Side-chain replacements in a minibinder against a NUDIX domain protein

The target was a NUDIX domain-containing protein from Bacillota, possibly a single domain of it.

Target sequence: MYMGYIMDLRKVVGHRTLLMPCAGAIIGDGKGNILLQLRKDDNTWATHGGSIEIDERVEDAMIREIKEEIGLRVLEYKLLNIYSGPDNHNIYPNGDEVSCIDIVYYCHRFEGEIVLQEDEVLDVQWFNKDNLPCNIGRNTRRWLDDYFDMLGII

The starting design was a helical minibinder of 89 residues: HESPVEEVRRQAAEADENDPIGLLERLREAARRAEKEGDPSSEAKALLEMRKALRARAKRFKGIPREEAKELRRFRDGLQEAAERRRRQ

Computed backbone of the complex, before any changes:
Amino acid sequence: MYMGYIMDLRKVVGHRTLLMPCAGAIIGDGKGNILLQLRKDDNTWATHGGSIEIDERVEDAMIREIKEEIGLRVLEYKLLNIYSGPDNHNIYPNGDEVSCIDIVYYCHRFEGEIVLQEDEVLDVQWFNKDNLPCNIGRNTRRWLDDYFDMLGII
Amino acid sequence: HESPVEEVRRQAAEADENDPIGLLERLREAARRAEKEGDPSSEAKALLEMRKALRARAKRFKGIPREEAKELRRFRDGLQEAAERRRRQ
Repeated sequence: MYMGYIMDLRKVVGHRTLLMPCAGAIIGDGKGNILLQLRKDDNTWATHGGSIEIDERVEDAMIREIKEEIGLRVLEYKLLNIYSGPDNHNIYPNGDEVSCIDIVYYCHRFEGEIVLQEDEVLDVQWFNKDNLPCNIGRNTRRWLDDYFDMLGII
Repeated sequence: HESPVEEVRRQAAEADENDPIGLLERLREAARRAEKEGDPSSEAKALLEMRKALRARAKRFKGIPREEAKELRRFRDGLQEAAERRRRQ
């Protein structure tokens, strides 16, 4: 039974830094309101997404992760940006290190009812630029700044 | 003389309780040995015992990269389905 690409690599490389391609999206209404999730693992508000699987198209990874995490079906999306470099380097309490490559979309058209993945997601709420939570993920804040700039909202 | 279920229990007990990767490797190897023995009923019981062991250690999935924790949960959840497939043989 396959354990997973990342876990199989960790068996060989230990704690060494892994490049980790991830895909996700900002879900919003195009007017400055955005949907965030409260992550169970660190109690921070963040956008939606996860790692890309072997041979998976980037956009398919984004769509799959959003459906898995919060139950929504993405209907339309556009690329916002690709983020990488030293600001994307993370060190975890167990000593594992990752250097993420984040392919971030935005999505204004979606459907379905919110259904939380209980092992990963504590809550989902709408926010806007003027009421962002104080415990927001560092990467999420950077991505939202770019998103609001793209929309022309200061 | 050790059954697949007994092997899974031993491997889980021997694993470092703070090392979820090591636990999964031990359990994956136990599952491969159970499959090679060719008794589907015994293999199914071993797979369910593996799922039980992983559920008991779920809180140890904290403090690792989120995407690694996701892979561990997908593996755990897949064991139920795999066991059901073996029972139908």

The site on the target comprised an N-terminal segment (M1 to K11), an acidic group (E53, E65, E68, E69, D119 and E120) with neighbors including R39 and G49 to S51, and a patch from Y92 to D96. The binder faced it with helix 2, helix 4 and the loop preceding helix 4. All structures and binding outcomes described here were computed, not measured. Each mutant was derived from, and compared with, the best design at that point, termed the parent.

(1) The first mutant combined R74→E and F75→I in helix 4. R74 had formed salt bridges with target E53, E65 and E68, and F75 had rested against target M1, Y2 and M3. The predicted effect on binding was about neutral, and the parent was retained. E74 lay near like charges, while I75 still touched target Y2 and M3. The contacts did not explain why the charge reversal was tolerated.

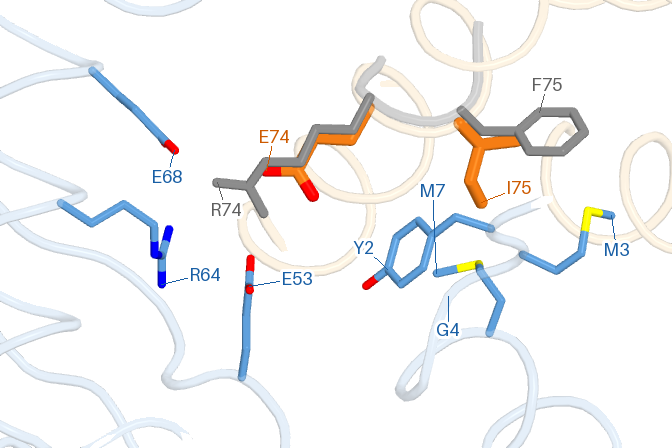
R74→E and F75→I near target Y2, M3, E53 and E68, with old side chains gray, new ones orange and target residues blue. These views use one predicted model apiece and draw its polar contacts as dashes; only those that persist from model to model count as bonds in the text.

(2) P65→A altered a loop proline that had touched target Y92, D96 and V98, and F75→D replaced the ring beside target M1 to M3. Calculations indicated that the pair strongly disfavored complex formation. No reliable pose emerged. A charge among nonpolar neighbors, a more flexible loop, or both may have been responsible.

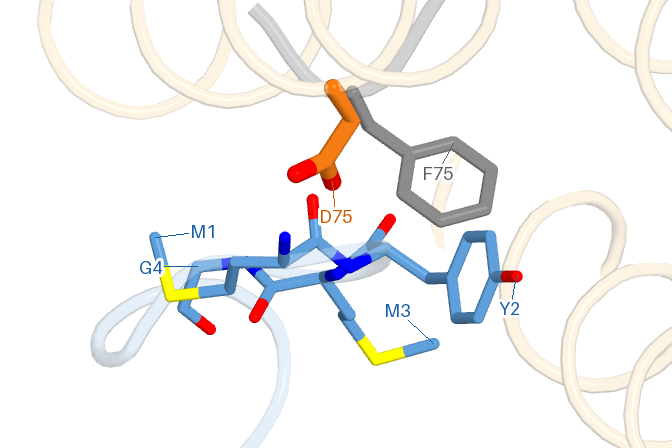
F75→D beside target M1, Y2, M3 and G4.

(3) P65→L replaced the same proline, together with E68→I. Binder E68 had contacted target I6 and M7 and paired with target R10, close to target D96. The mutant appeared in the model to bind far less tightly, and it could not be placed with confidence. Leucine may have fitted the loop poorly, and isoleucine could offer no hydrogen bond to its charged neighbors.

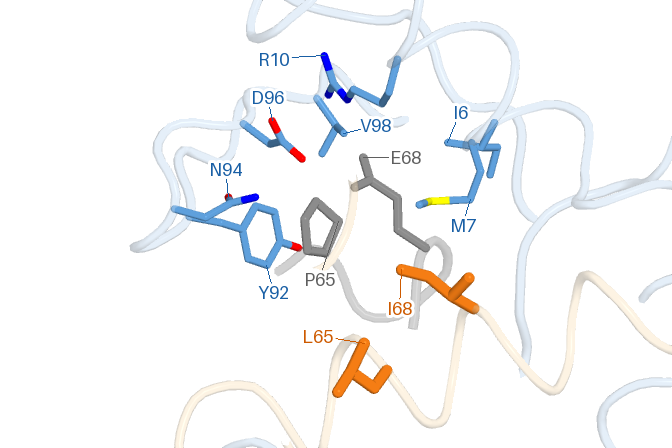
E68→I and P65→L overlaid on the parent's pose, with target M7, R10, Y92 and D96.

(4) L24→Y, at a helix 2 residue touching target M3, was combined with E68→Q, at the glutamate between target R10 and D96. The pair was predicted to favor complex formation strongly, and this mutant became the parent. Y24 lay against target M7 and hydrogen-bonded to target D8 and the G4 backbone. Q68 gave up the salt bridge but hydrogen-bonded to target D96. The tyrosine hydroxyl and relief of repulsion between acids were both plausible contributors, although their effects were not separated.

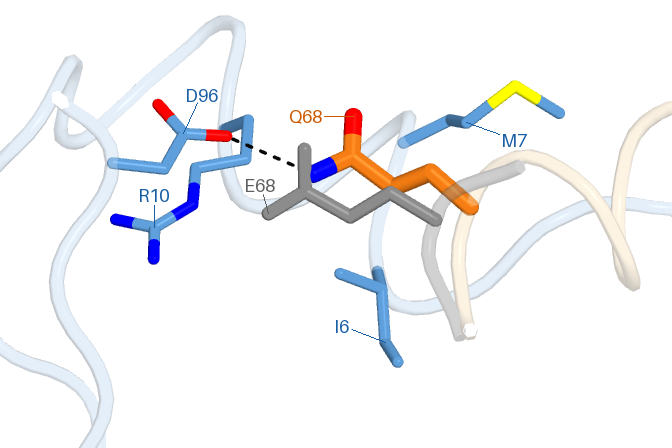
E68→Q among target I6, M7, R10 and D96.

(5) R66→E and K70→Y changed two basic residues of helix 4. Both had bonded to target E69 and the G49 backbone, and K70 also to target E65 and E120. In silico, affinity declined sharply relative to the parent. No dependable structure was obtained, but removing positive charge and adding an acid probably conflicted with this acidic surface.

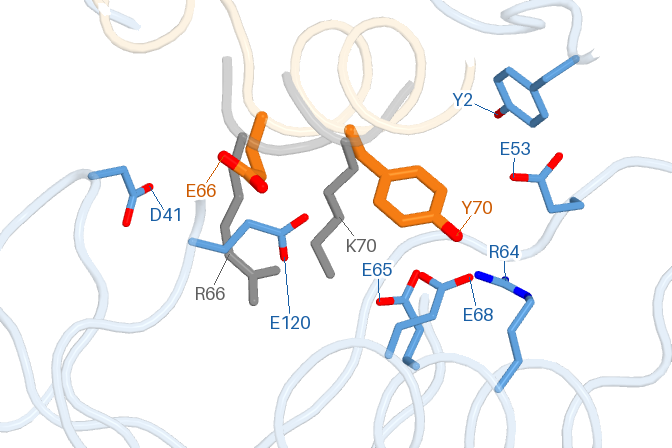
R66→E and K70→Y overlaid on the parent's pose, with target D41, E65, E68 and E120.

(6) L47→A shortened a helix 3 residue that had only grazed target M1. It was paired with E71→W, at a helix 4 glutamate hydrogen-bonded to the backbone of target Y5, I6 and M7. The computed effect was highly unfavorable for binding, and the binder's placement was uncertain. E71 probably capped the target helix by accepting bonds from its exposed amides, which tryptophan cannot do, although L47→A may also have contributed.

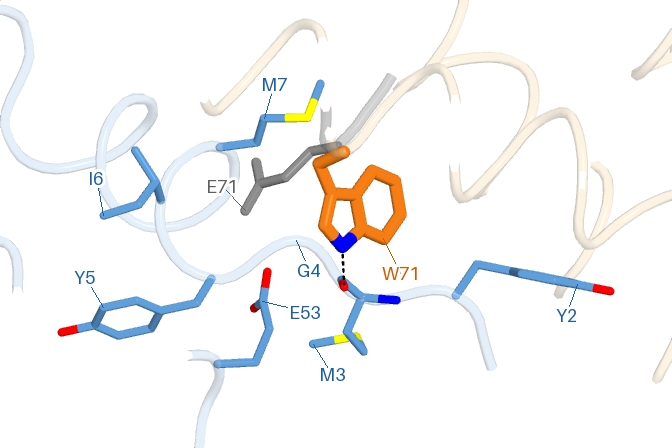
E71→W beside target Y2 to M7 and E53.

(7) I21→F enlarged a helix 2 residue touching target M7, while P65→S replaced the proline against target Y92, N94 and D96. The predicted effect on binding was severely detrimental. F21 still met target M7, but S65 reached only target Y92, and binder Y24 lost its hydrogen bonds. A looser loop or displacement of helix 2 by the larger ring could have accounted for this.

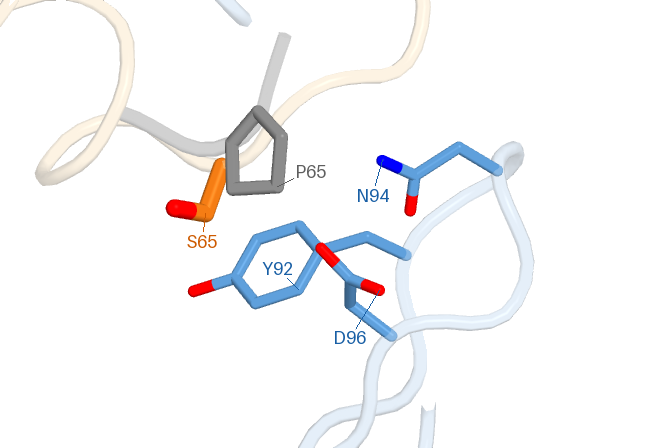
P65→S facing target Y92, N94 and D96.

(8) K52→Q, at a helix 3 position without persistent target contact, accompanied Q68→A, which removed the glutamine adjoining target I6, M7 and D96. Calculations indicated that these replacements greatly disfavored complex formation. No trustworthy pose was found. Alanine was presumably too short and nonpolar to substitute for glutamine, though an indirect effect of K52→Q remained possible.

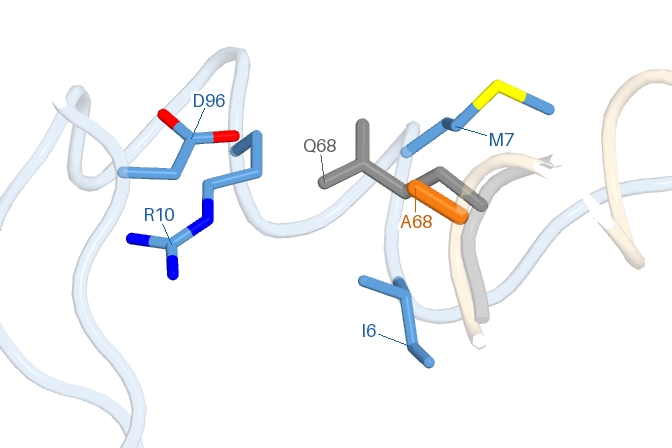
Q68→A with target I6, M7, R10 and D96.

(9) Q68→E restored the original acid where glutamine had bonded to target D96, and R74→M removed the arginine paired with target E53, E65 and E68. In the model, the binder appeared to bind less tightly. Binder E68 regained its salt bridge to target R10 but again faced target D96, while M74 touched only target Y2. Since position 74 had tolerated an acid in mutant 1, renewed repulsion at 68 seemed the likelier cause.

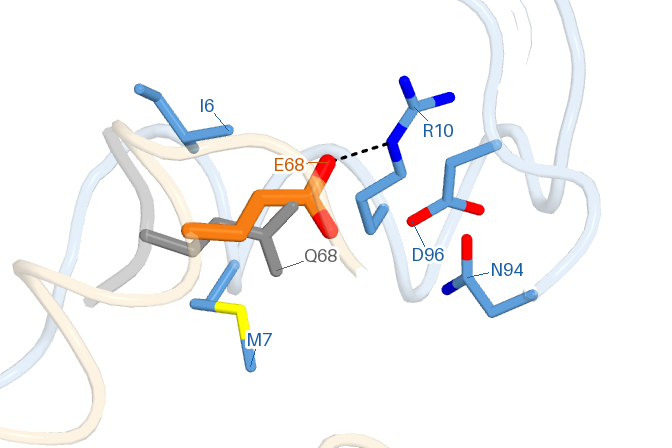
Q68→E near target R10, N94 and D96.

(10) E25→M replaced a helix 2 glutamate lying against target K11, and A58→M altered a helix 3 position with no regular target partner. Together they were expected to favor complex formation, and the mutant became the parent. M25 kept the contact with target K11, binder I21 gained one with target R10, and M58 remained unengaged. Methionine may have suited the aliphatic stem of the lysine, or M58 may have acted through the binder's fold.

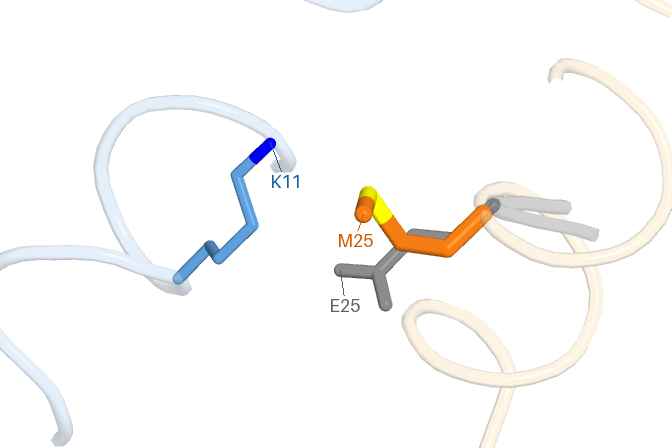
E25→M beside target K11.

(11) E71→D shortened the glutamate bonded to the backbone of target Y5 to M7, and R76→A removed a helix 4 salt bridge to target D119. Computed affinity fell far below that of the parent. D71 bonded to target Y2, but of the backbone bonds it kept only that to target M7, and it lay near target E53. A76 made no lasting contact. Aspartate probably lacked the reach for a full cap, with the lost salt bridge a possible further cost.

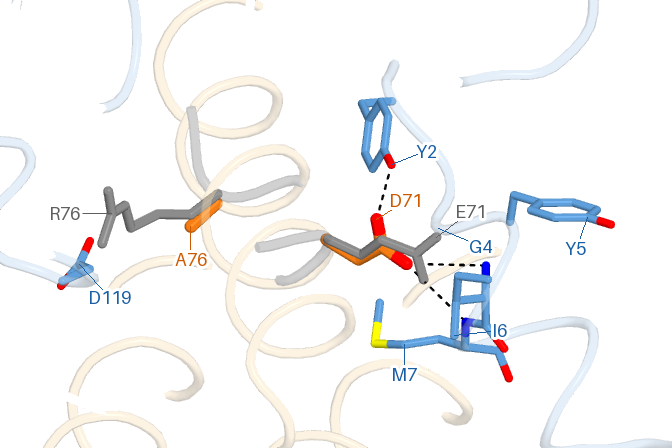
E71→D and R76→A with target Y2, Y5, I6, M7 and D119.

(12) E67→F, at a helix 4 residue touching target I6 and M20, was combined with E71→G at the capping position. The modelled effect was strongly unfavorable for binding. F67 retained only target M20, G71 scarcely reached target M7, and binder R66 lost its bonds to target G49 and E69. Loss of the cap, a helix weakened by glycine and crowding by phenylalanine were all possible causes.

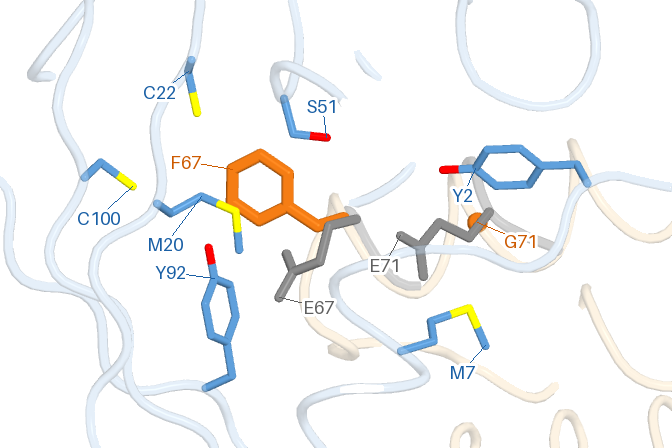
E67→F and E71→G with target Y2, M7, M20 and S51.

(13) R66→K and R76→K exchanged two arginines for lysines. R66 had bonded to target E69 and the G49 backbone, and R76 to target D119. The effect on predicted binding was markedly detrimental. K76 preserved its salt bridge, whereas K66 lost those polar bonds and stayed beside the positive target R39. This suggested that position 66 needed the reach and geometry of a guanidinium group as well as its charge.

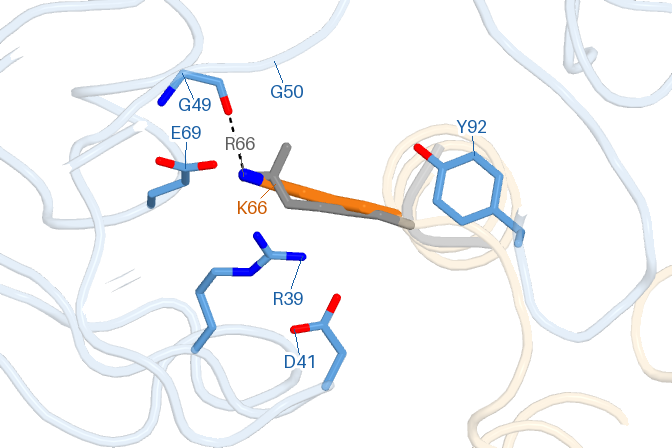
R66→K among target R39, D41, G49 and E69.

(14) I21→V trimmed the residue touching target M7 and R10, and E71→W again replaced the glutamate capping target Y5 to M7. Calculations indicated that the combination disfavored complex formation. V21 touched target M7 and K11, while W71 lay on target M3, G4 and M7 without hydrogen bonds. Such packing may have partly offset the missing cap, though mutant 6, with another parent and companion replacement, had suffered more.

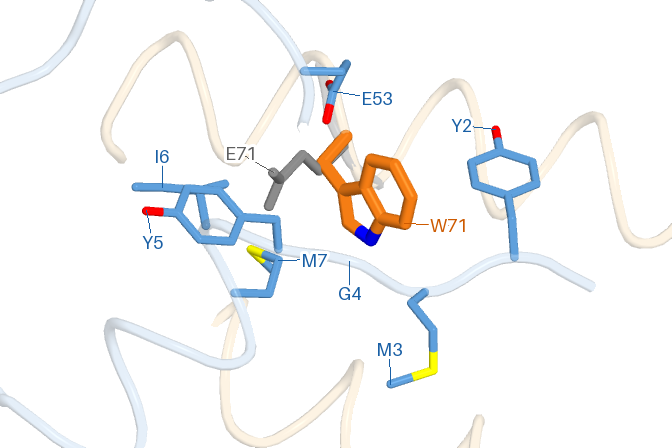
E71→W with target M3, G4, M7 and E53.

(15) I21→T placed a polar residue where isoleucine had met target M7 and R10. R73→E reversed a helix 4 charge that had paired with target E68 and E120. The modelled binder appeared to hold the target much less tightly. T21 made the same contacts as V21 had, while E73 confronted target D119 and E120. Repulsion was a probable cause, perhaps compounded by reduced hydrophobicity at 21.

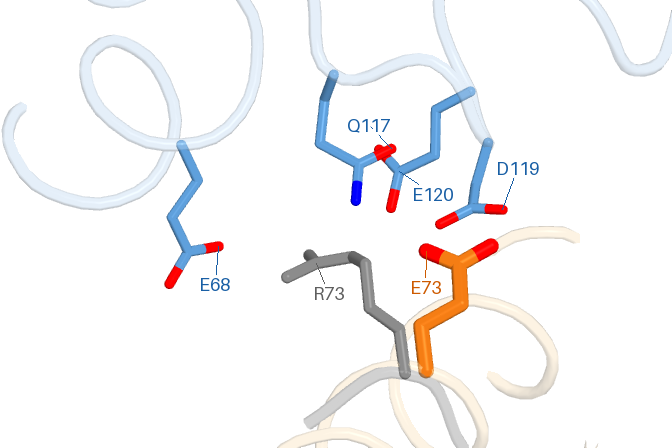
R73→E facing target E68, Q117, D119 and E120.

(16) R51→Y changed a helix 3 residue without sustained target contact, and G63→N a loop residue that had brushed target P93 and N94. The pair was predicted to favor complex formation and was carried into the new parent. Neither residue engaged the target more than before, but binder Y24, M25 and R32 gained packing against target D8, M7 and M3, respectively. The local contacts offered no explanation, so the benefit may have been indirect.

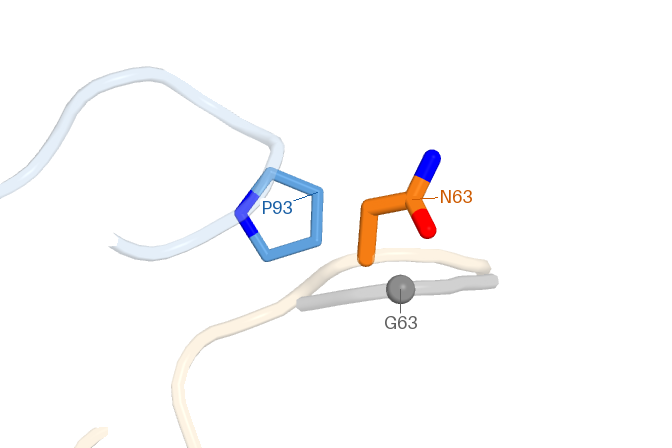
G63→N beside target P93.

(17) Y24→R replaced the tyrosine contacting target G4, M7 and D8, and R73→N the arginine paired with target E68 and E120. In silico, affinity declined relative to the parent. R24 kept the bond to target G4, added one to target Y2 and formed a salt bridge with target D8. N73 only hydrogen-bonded to target E120. Weaker attraction at 73 and contacts lost by binder M25, R32 and E35 may have outweighed the gains.

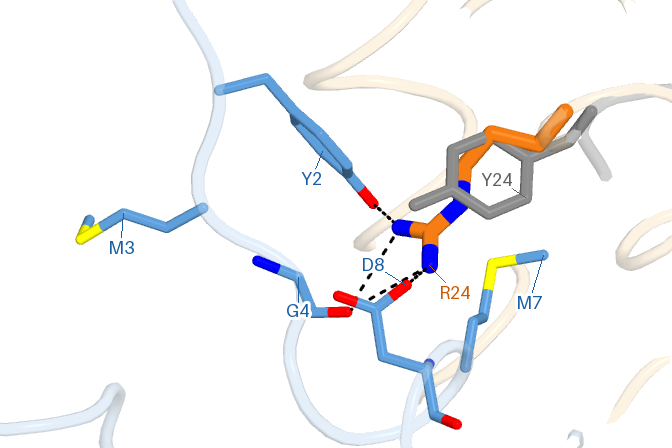
Y24→R with target Y2, G4, M7 and D8.

(18) I21→V, beside target M7, was paired with R66→I, at the arginine then forming salt bridges with target D41 and E69. The computed effect was unfavorable for binding. V21 touched target M7 and K11, and I66 merely rested against target D41. The lost salt bridges probably mattered, although valine was never tested alone. The penalty was smaller than in mutant 13, perhaps because isoleucine left no unpaired charge beside target R39.

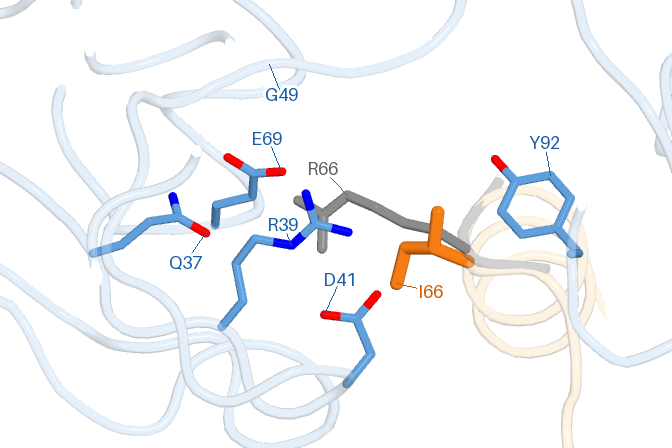
R66→I among target Q37, R39, D41 and E69.

The best design overall was mutant 16, which carried L24→Y, E25→M, R51→Y, A58→M, G63→N and E68→Q. Its interface was modelled with confidence, and it was predicted to bind far better than the starting design.

Final sequence: HESPVEEVRRQAAEADENDPIGLYMRLREAARRAEKEGDPSSEAKALLEMYKALRARMKRFKNIPREQAKELRRFRDGLQEAAERRRRQ

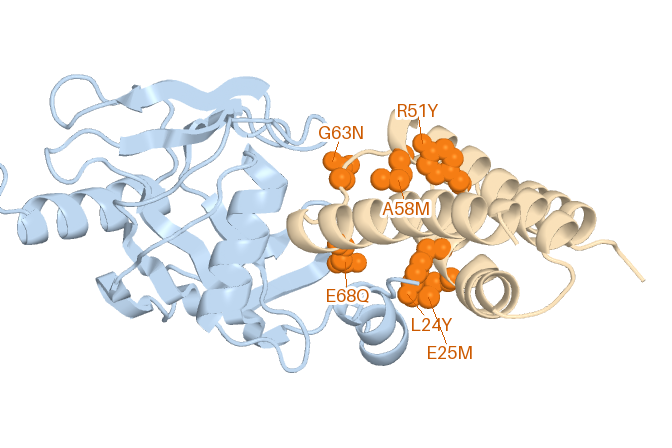
The final complex, with the target pale blue, the binder pale orange and side chains differing from the start as orange spheres.

Because replacements came in pairs, the preferences of individual positions remained inferences. At the target's N-terminal helix, the predictions favored a binder with glutamate at 71 to cap the backbone, tyrosine at 24 to combine packing with hydrogen bonding, and neutral glutamine at 68 beside target D96. Isoleucine at 21 and methionine at 25 supplied nonpolar contact around target M7, while proline at 65 suited the patch around target Y92. Against the acidic surface, the predictions favored arginine at 66 and positive side chains at 70 and 73.

Binder positions 74 and 75 appeared more tolerant, at least while 75 stayed hydrophobic, and any benefit from 51, 58 and 63 seemed indirect. The predictions argued against acids at 66, 68, 73 or 75, against losing the loop proline, and against shortening or enlarging E71. Even mutants that kept the charge at a position, with lysine at 66 or aspartate at 71, fared poorly, suggesting that this target selects for side-chain length and hydrogen-bond geometry as well as charge.